A binder at this site has to replace water on a chemically mixed surface, where strands, helices and loops set aromatic rings and oily side chains beside acidic groups. The surface belongs to HicB, a bacterial protein annotated as a pilus assembly protein, and the binder is a 78-residue miniprotein.

Target sequence: MDRYIYVAIFTKENDAYNITFPDLPGCYTYGATIEEAYNMAKEALELHLYGMEEDGDEIPVPIAAESIKINDKNSFTTLIEAYMPLVRSQMLNKAVKKTLTIPKWLNDLAEEHNINFSQLLQDSLKNYLGVYDYKK

Starting binder: RLRPRLEDGSVVERYAVIYPRDHIKMRARLIRDERTGTYTLELEDSRGEVERIDGLESEEDAEAALRAAAMEAYRRRR

Structure prediction before any mutation:
């Protein structure tokens, strides 16, 4: 199974968020802001599912989001997606060579500043694609 | 595949994983001492270092300790 969507429960405590997943009761994470909490929910879900795949555990079927009842005014739900082919590829950390050309004046300046071309390219691609590196 | 350790008569009630940041995970075990009726939260990092929180009087206290551990682990990773 390559794509999963699970409900996350965000519980606000003192301007920060504790995050749990009803279908994955052993998965806990936290974020200090709503943006960080969303990012942590995604990271935790991806890592948890990857660990279950590696262990050969059965991945639970998600419950219907509308069936989840929240009685706490400090809690709300949102849907978090995991695309496992991307996660699995990142865990392999396999490198691929790319041959490029750039203007000589730009190359000479970059070398003068001891630029790591590979790292700069990777950072630029991650930013453009909106993806995160599991090894940072 | 993780199983309870029962060498001293205590029972592993459940397992959890805390994801504090930067693709790190911390494994947690909630252990009940049937002689005293109290709970211990064991937190183990990826290198095998164990931290214990003893004297938890209820499952509710244990759940709160898990949430606090998630917050603390996150703050340490800043």
């Amino acid at each position: 199974m390559d794509r999963y969507i699970y409900v996350a429960i965000f519980t606000k405590e003192n301007d920060a968020y504790n995050i749990t997943f009803p279908d994955l009761p052993g998965c806990y994470t936290y974020g200090a802001t709503i943006e960080e909490a969303y990012n942590m929910a995604k990271e935790a879900l991806e890592l948890h599912l990857y660990g279950m795949e590696e262990d050969g555990d059965e991945i639970p079927v998600p419950i219907a989001a509308e069936s989840i009842k929240i009685n706490d005014k400090n809690s709300f739900t949102t849907l978090i997606e995991a695309y496992m082919p991307l996660v699995r590829s990142q865990m392999l950390n396999k490198a691929v060579k790319k041959t490029l050309t750039i203007p000589k004046w730009l190359n000479d300046l970059a070398e003068e500043h001891n630029i790591n071309f590979s790292q700069l390219l990777q950072d630029s691609l991650k930013n453009y694609l909106g993806v995160y590196d599991y090894k940072k | 595949r993780l199983r309870p350790r029962l060498e001293d008569g205590s029972v592993v009630e459940r397992y959890a994983v805390i994801y504090p940041r930067d693709h790190i995970k911390m494994r947690a075990r909630l252990i009940r001492d049937e002689r005293t009726g109290t709970y211990t939260l064991e937190l183990e990092d990826s290198r095998g270092e164990v931290e214990r929180i003893d004297g938890l009087e209820s499952e509710e206290d244990a759940e709160a300790a898990l949430r606090a551990a998630a917050m603390e682990a996150y703050r340490r990773r800043r």

All structures and binding effects described here are inferred by computation, and none has been observed in an experiment. Each mutant is built on the baseline, the best design up to that point, and compared with it. Residues are the binder's unless marked as the target's.

## Tyr74Phe

What does Tyr74Phe do to a helix residue that packs against target Tyr30, Ala32 and Glu36 and hydrogen-bonds to that glutamate?

It is expected to reduce affinity, and the mutant cannot be placed reliably on the target. Only the hydroxyl is removed, so hydrogen bonding probably matters here. The starting design remains the baseline.

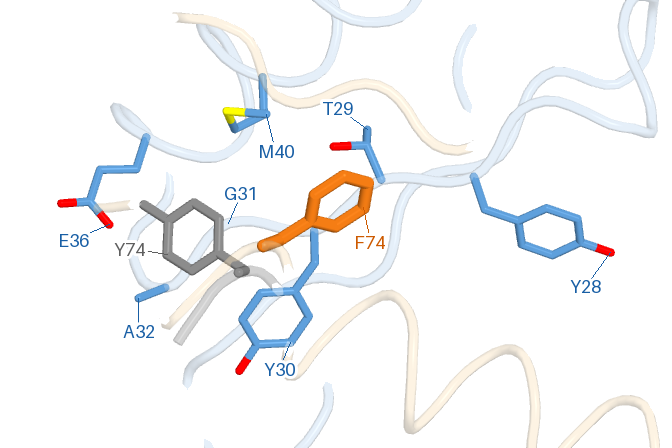
Tyr74Phe on the baseline pose near target Tyr30, Ala32 and Glu36, with the old side chain gray, the new one orange and target residues blue. Throughout, dashed lines are the polar contacts of just the one model drawn; the text counts only contacts that most of the models share.

## Positions 17, 20, 23 and 67

How do Val17Leu, Pro20Met, His23Glu and Arg67Tyr fare together? Val17 pairs its backbone with target Gly26 and Tyr28, and Pro20 grazes target Met40. His23 touches target Glu43 and Tyr134, while Arg67 meets target Asn18 and forms a salt bridge with target Glu13.

Computed binding goes down, no dependable pose emerges, and the edits are dropped. Placing a glutamate beside target Glu43 could cause repulsion, but no edit can be singled out.

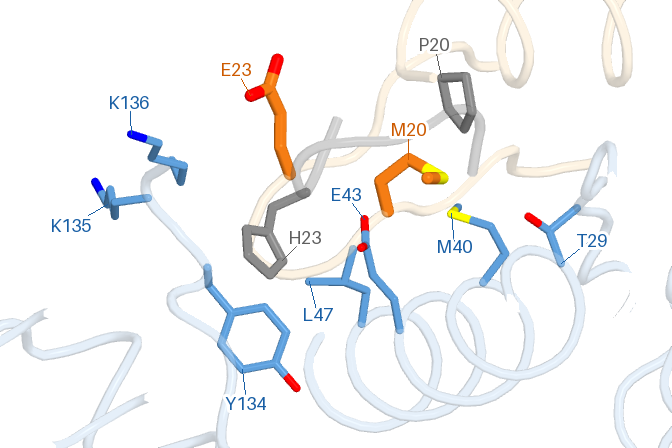
His23Glu and Pro20Met on the baseline pose near target Met40, Glu43 and Tyr134.

## Tyr74Met

What follows when Tyr74Met puts a flexible chain in place of the ring that touches target Tyr30, Ala32 and Glu36?

Predicted affinity is lower, and the binding geometry is uncertain. Like phenylalanine, methionine lacks a hydroxyl, which suggests that hydrophobic bulk alone is insufficient. Tyr74 stays.

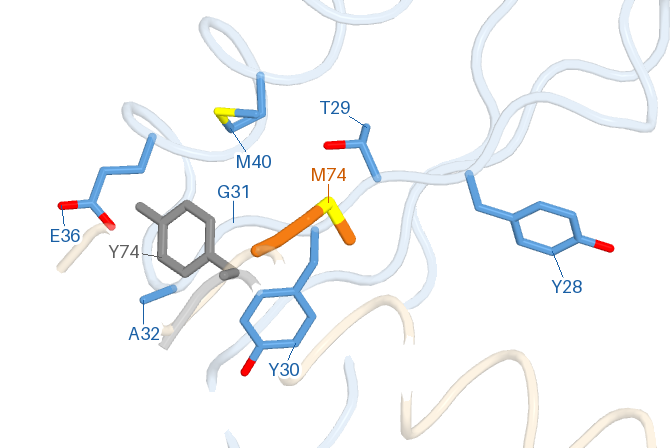
Tyr74Met on the baseline pose near target Tyr30, Ala32 and Glu36.

## Met71Arg

How does Met71Arg affect a helix position that rests on target Tyr30?

It is predicted to stabilize the complex and joins the baseline. Arg71 keeps the ring contact and takes over the salt bridge to target Glu13 from Arg67. Arginine probably suits the spot because its long stem can lie against the ring while its charged tip reaches the acid.

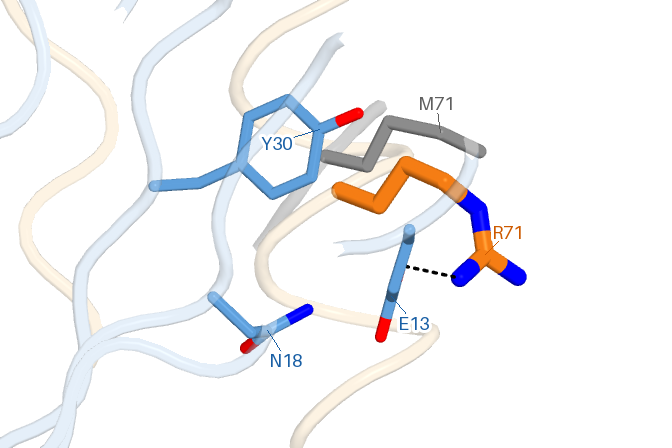
Met71Arg with target Glu13, Asn18 and Tyr30.

## His23Arg

What happens with His23Arg in the second strand, where histidine hydrogen-bonds to target Glu43 and packs against it and target Tyr134?

Computed binding goes up, and the edit is kept. Arg23 retains the backbone hydrogen bond to target Glu43, lies against target Leu47, Met91 and Tyr134, and bonds to the backbone of that tyrosine. Its longer reach is the likely advantage.

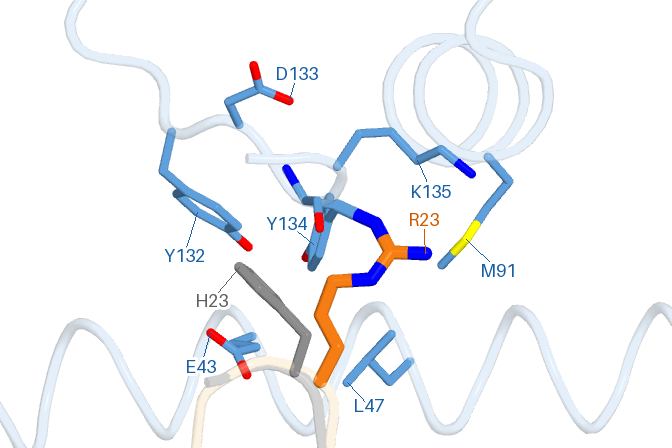
His23Arg with target Glu43, Leu47, Met91 and Tyr134.

## Ala70Gln

What comes of Ala70Gln, at a helix position that only brushes target Asn18, Thr29 and Tyr30?

The mutant is predicted to bind much more weakly and has no trustworthy pose, so alanine stays. The helix probably sits too close to the target strand to admit a larger side chain.

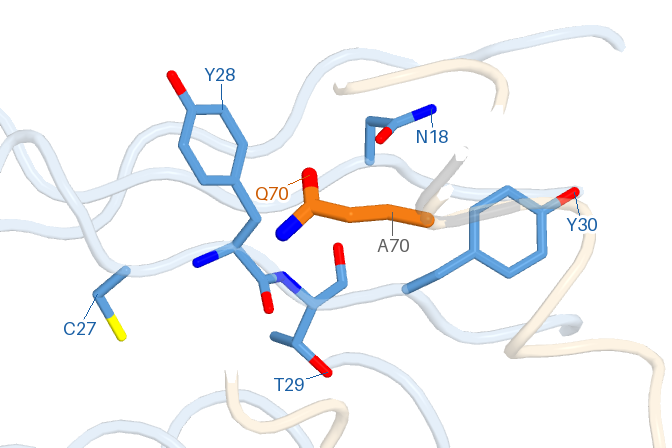
Ala70Gln on the baseline pose near target Asn18, Thr29 and Tyr30.

## Ile18Val

Does Ile18Val matter, given that this first-strand isoleucine makes only glancing contact with target Tyr28?

Predicted affinity is lower, and Ile18 is retained. Valine grazes the same ring, so the contacts do not explain the difference.

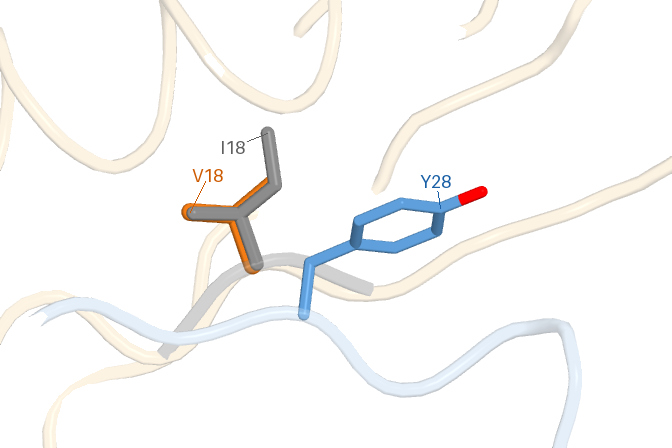
Ile18Val with target Tyr28.

## Positions 17, 20 and 67

What do Val17Ile, Pro20Leu and Arg67Phe do together? Val17 pairs with the backbone of target Gly26 and Tyr28, Pro20 skims target Met40, and Arg67 now hydrogen-bonds to target Thr11 and leans on target Asn18.

The set is expected to enhance affinity and is carried forward. Ile17 preserves the pairing, Leu20 lightly touches target Tyr30, Met40 and Glu43, and Phe67 covers target Asn18, Thr20 and Tyr28. Ile18, Ala70 and Tyr74 gain contacts, although Arg23 loses its hold on target Glu43 and Leu47. Closer packing over the target's strands may be responsible, but the credit cannot be divided among the edits.

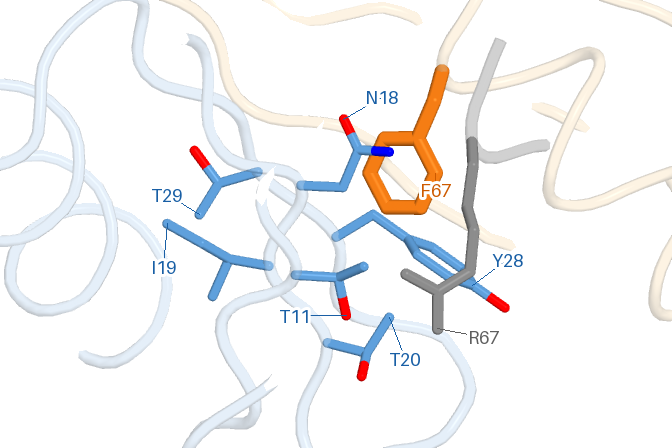
Arg67Phe with target Thr11, Asn18, Thr20 and Tyr28.

## Positions 24, 39, 44 and 76

What is the effect of Ile24Ser, Tyr39Trp, Glu44Thr and Arg76Ala, all at positions without lasting target contact?

This mutant is predicted to bind more tightly and becomes the baseline. The new residues also stay clear of the target. Elsewhere, Arg21 gains a salt bridge to target Glu36 and Ile18 reaches target Thr29, while Tyr74 gives up its contact with target Ala32 and its hydrogen bond to Glu36. Any effect is presumably indirect, perhaps through the binder's fold.

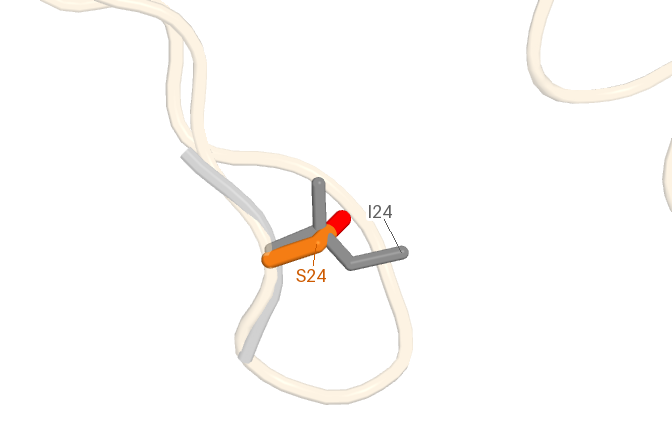
Ile24Ser, with no target residue near enough to be drawn.

## Arg71Val

What does Arg71Val change where arginine lies on target Tyr30 and pairs with target Glu13?

It is predicted to destabilize the complex and is set aside. Valine still touches the ring but cannot form the salt bridge. As with methionine earlier, packing alone seems to offer less than packing plus a charge pair.

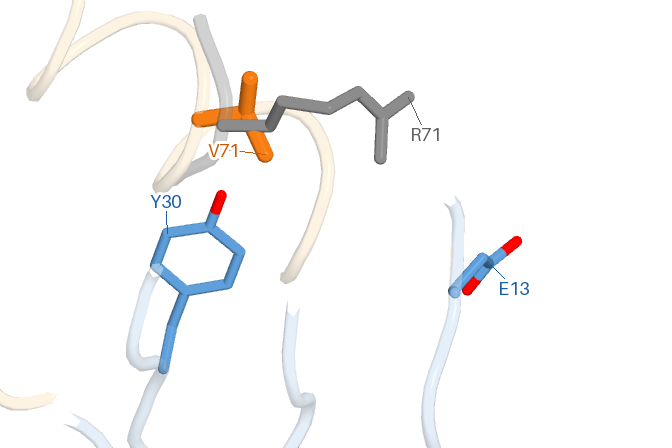
Arg71Val with target Glu13 and Tyr30.

## Positions 19, 67 and 71

How does the complex respond to Tyr19Ala, Phe67Ala and Arg71Glu? Tyr19, in the first strand, packs against target Cys27, Ala44, Leu47 and His48, and hydrogen-bonds to target Tyr28, Thr29 and His48. Phe67 covers target Asn18, Thr20 and Tyr28, and Arg71 meets target Glu13 and Tyr30.

Computed binding goes down sharply, with no credible pose, and the baseline stands. Stripping away aromatic rings and setting an acid opposite target Glu13 could each contribute.

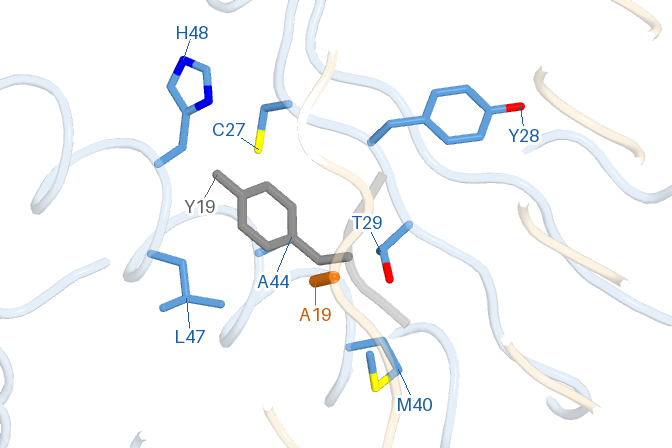
Tyr19Ala with target Cys27, Ala44, Leu47 and His48.

## Positions 14, 16, 23 and 30

What results from Arg14Glu, Ala16Arg, Arg23Lys and Leu30Ile? Arg14 packs on and hydrogen-bonds to target Pro25 and Tyr28, and Ala16 sits against target Gly26 and Tyr28. Arg23 now bonds to the backbone of target Asp133, and Leu30 grazes target Tyr28.

Predicted affinity is far lower, and none is kept. Lys23 adds a salt bridge to target Glu43, and Arg16 bonds to the backbone of target Pro25. However, positions 14, 16 and 30, along with the unedited Glu63, all lose contact with target Tyr28. Uncovering that ring plausibly outweighs the new charge pair.

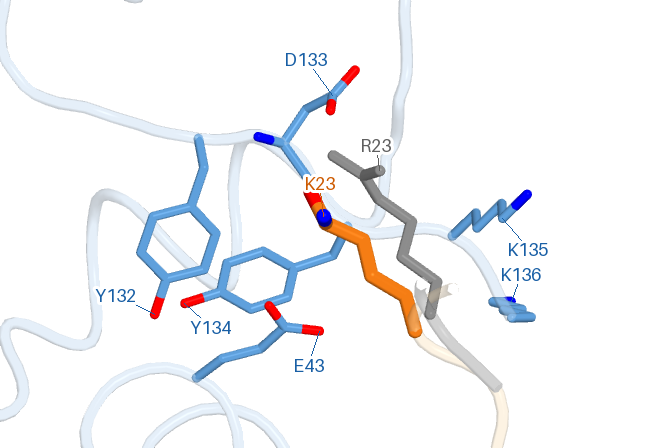
Arg23Lys with target Glu43, Asp133, Tyr134 and Lys135.

## Positions 14, 19 and 70

Where do Arg14Pro, Tyr19Arg and Ala70Leu lead? Arg14 holds target Pro25 and Tyr28, Tyr19 sits among target Cys27, Ala44, Leu47 and His48, and Ala70 rests on target Tyr30.

They are expected to reduce affinity greatly and are discarded. The binder shifts: Arg19 forms salt bridges with target Asp55 and Asp57, Leu70 meets target Tyr28, and Pro14 has no stable contact. Ile17 loses its backbone pairing, for which the new salt bridges appear to be a poor substitute.

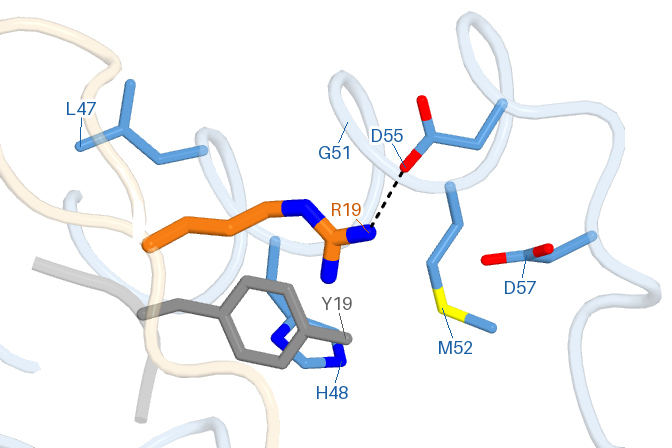
Tyr19Arg, with the baseline binder laid onto the mutant's pose, near target His48, Asp55 and Asp57.

## Positions 14, 21, 30 and 67

What about Arg14Glu, Arg21Pro, Leu30Ile and Phe67Arg? Arg14, Leu30 and Phe67 all touch target Tyr28, Phe67 also covers target Asn18 and Thr20, and Arg21 pairs with target Glu36.

The mutant is predicted to bind more weakly, leaving the baseline in place. Pro21 trades the salt bridge for packing on target Met40, and Arg67 meets target Glu13 and Asn18. Glu14, Ile30 and Arg67 all miss target Tyr28, so thinner coverage of that ring may again contribute.

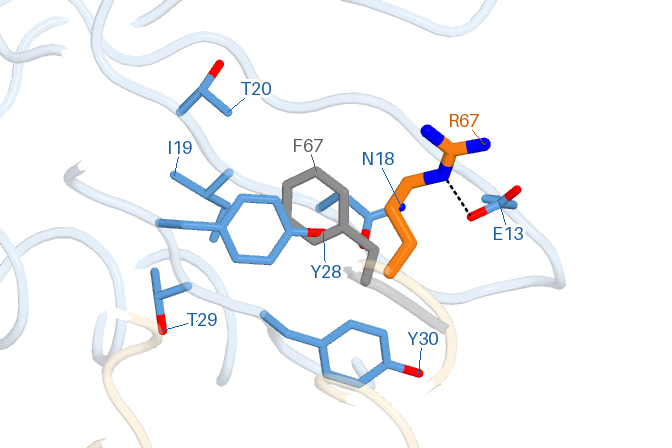
Phe67Arg with target Glu13, Asn18, Thr20 and Tyr28.

## Phe67Leu

Taken alone, what does Phe67Leu do where the ring spans target Asn18, Thr20 and Tyr28?

It is predicted to destabilize the complex severely, so Phe67 stays. Leucine reaches target Asn18 and Tyr28 but not Thr20, and Ile18 loses its packing too. A broad, flat ring probably fills this space better than a branched chain.

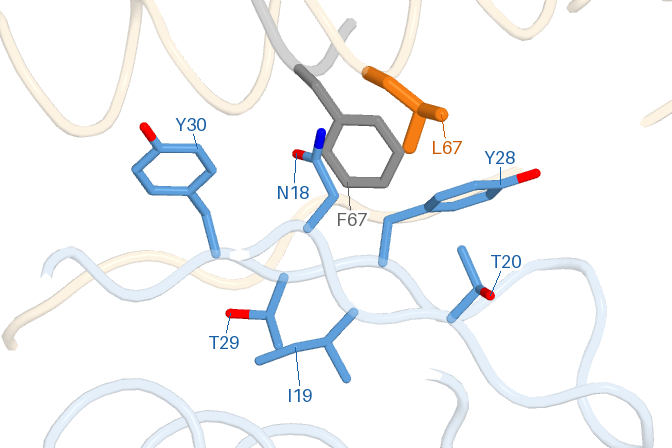
Phe67Leu with target Asn18, Thr20 and Tyr28.

## Ile18Phe

How does Ile18Phe fare at a strand position now packed against target Tyr28 and Thr29?

Computed binding goes down, and isoleucine remains. Phe18 extends to target Tyr30, but Ala70 loses its packing on that residue and Tyr74 loses its bond to that residue's backbone. The ring may crowd the helix. With valine also disfavored, an intermediate size seems to fit best.

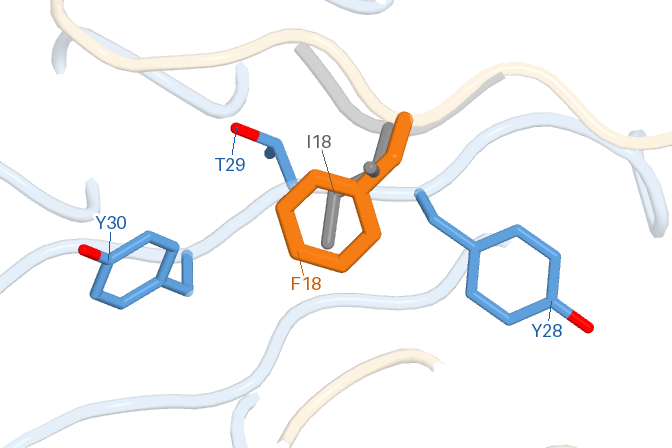
Ile18Phe with target Tyr28, Thr29 and Tyr30.

## Positions 16, 17, 19 and 63

What do Ala16Val, Ile17Leu, Tyr19Arg and Glu63Ala bring? Ala16 and Ile17 lie along target Gly26 and Tyr28, Tyr19 bridges the target's strand and helix, and Glu63, on the binder's helix, hydrogen-bonds to target Tyr28.

Predicted affinity is much lower, no convincing pose is found, and the baseline holds. Every edited position engaged target Tyr28, so the cause may well be shared.

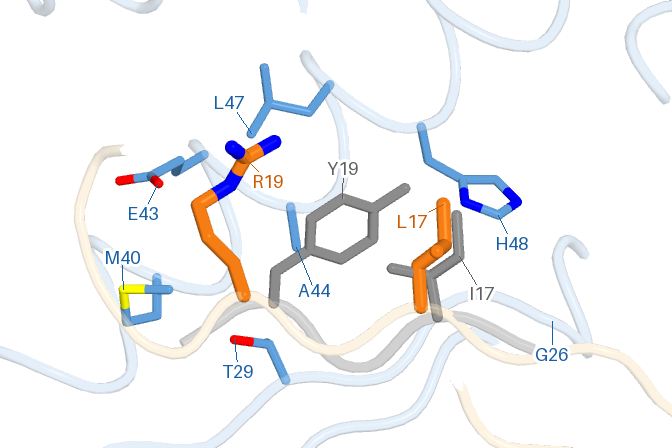
Tyr19Arg and Ile17Leu on the baseline pose near target Gly26, Ala44, Leu47 and His48.

## Positions 14, 30, 67 and 71

How do the conservative edits Arg14Lys, Leu30Ile, Phe67Leu and Arg71Lys combine? Arg14, Leu30 and Phe67 surround target Tyr28, while Arg71 engages target Glu13 and Tyr30.

They are expected to reduce affinity greatly and are not adopted. Lys14 reproduces arginine's contacts, but Ile30 falls out of touch, Leu67 keeps only target Tyr28, and Lys71 misses the salt bridge. Phe67Leu caused a large predicted loss by itself and could account for much of this one.

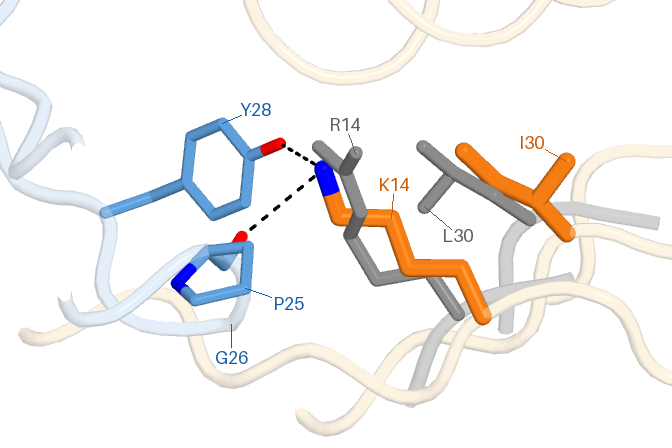
Arg14Lys and Leu30Ile with target Pro25, Gly26 and Tyr28.

## What the predictions favor

The best design overall carries Val17Ile, Pro20Leu, His23Arg, Ile24Ser, Tyr39Trp, Glu44Thr, Arg67Phe, Met71Arg and Arg76Ala. Its predicted affinity is far higher than the starting design's, and its interface is modelled with confidence.

Final binder: RLRPRLEDGSVVERYAIIYLRDRSKMRARLIRDERTGTWTLELTDSRGEVERIDGLESEEDAEAALFAAAREAYRARR

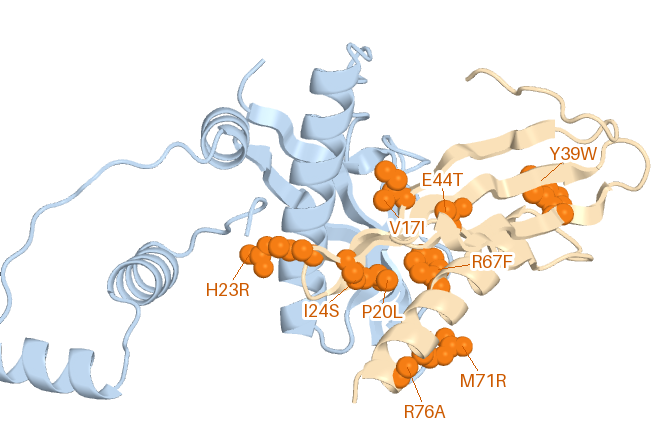
The final complex, with the target pale blue, the binder pale orange and side chains that differ from the start as orange spheres.

The predictions favor a binder strand that pairs with target Gly26 and Tyr28 through the backbones of positions 17 and 19, with Tyr19 reaching toward target Ala44, Leu47 and His48. Target Tyr28 is the hub, enclosed by Arg14, Ala16, Ile18, Glu63, Leu66 and Phe67, though several of these were changed only in groups and Leu66 not at all.

Among the residues tried, the favored choices are a medium-sized isoleucine at 18, an aromatic ring at 67, a small side chain at 70 and a hydroxyl-bearing ring at 74. Arginines suit the edges, with Arg71 pairing with target Glu13, Arg21 with target Glu36, and Arg23 reaching the backbone of target Asp133. The predictions argue against bulk at 70, acids facing the target's glutamates, and new salt bridges gained at the cost of strand pairing or coverage of target Tyr28.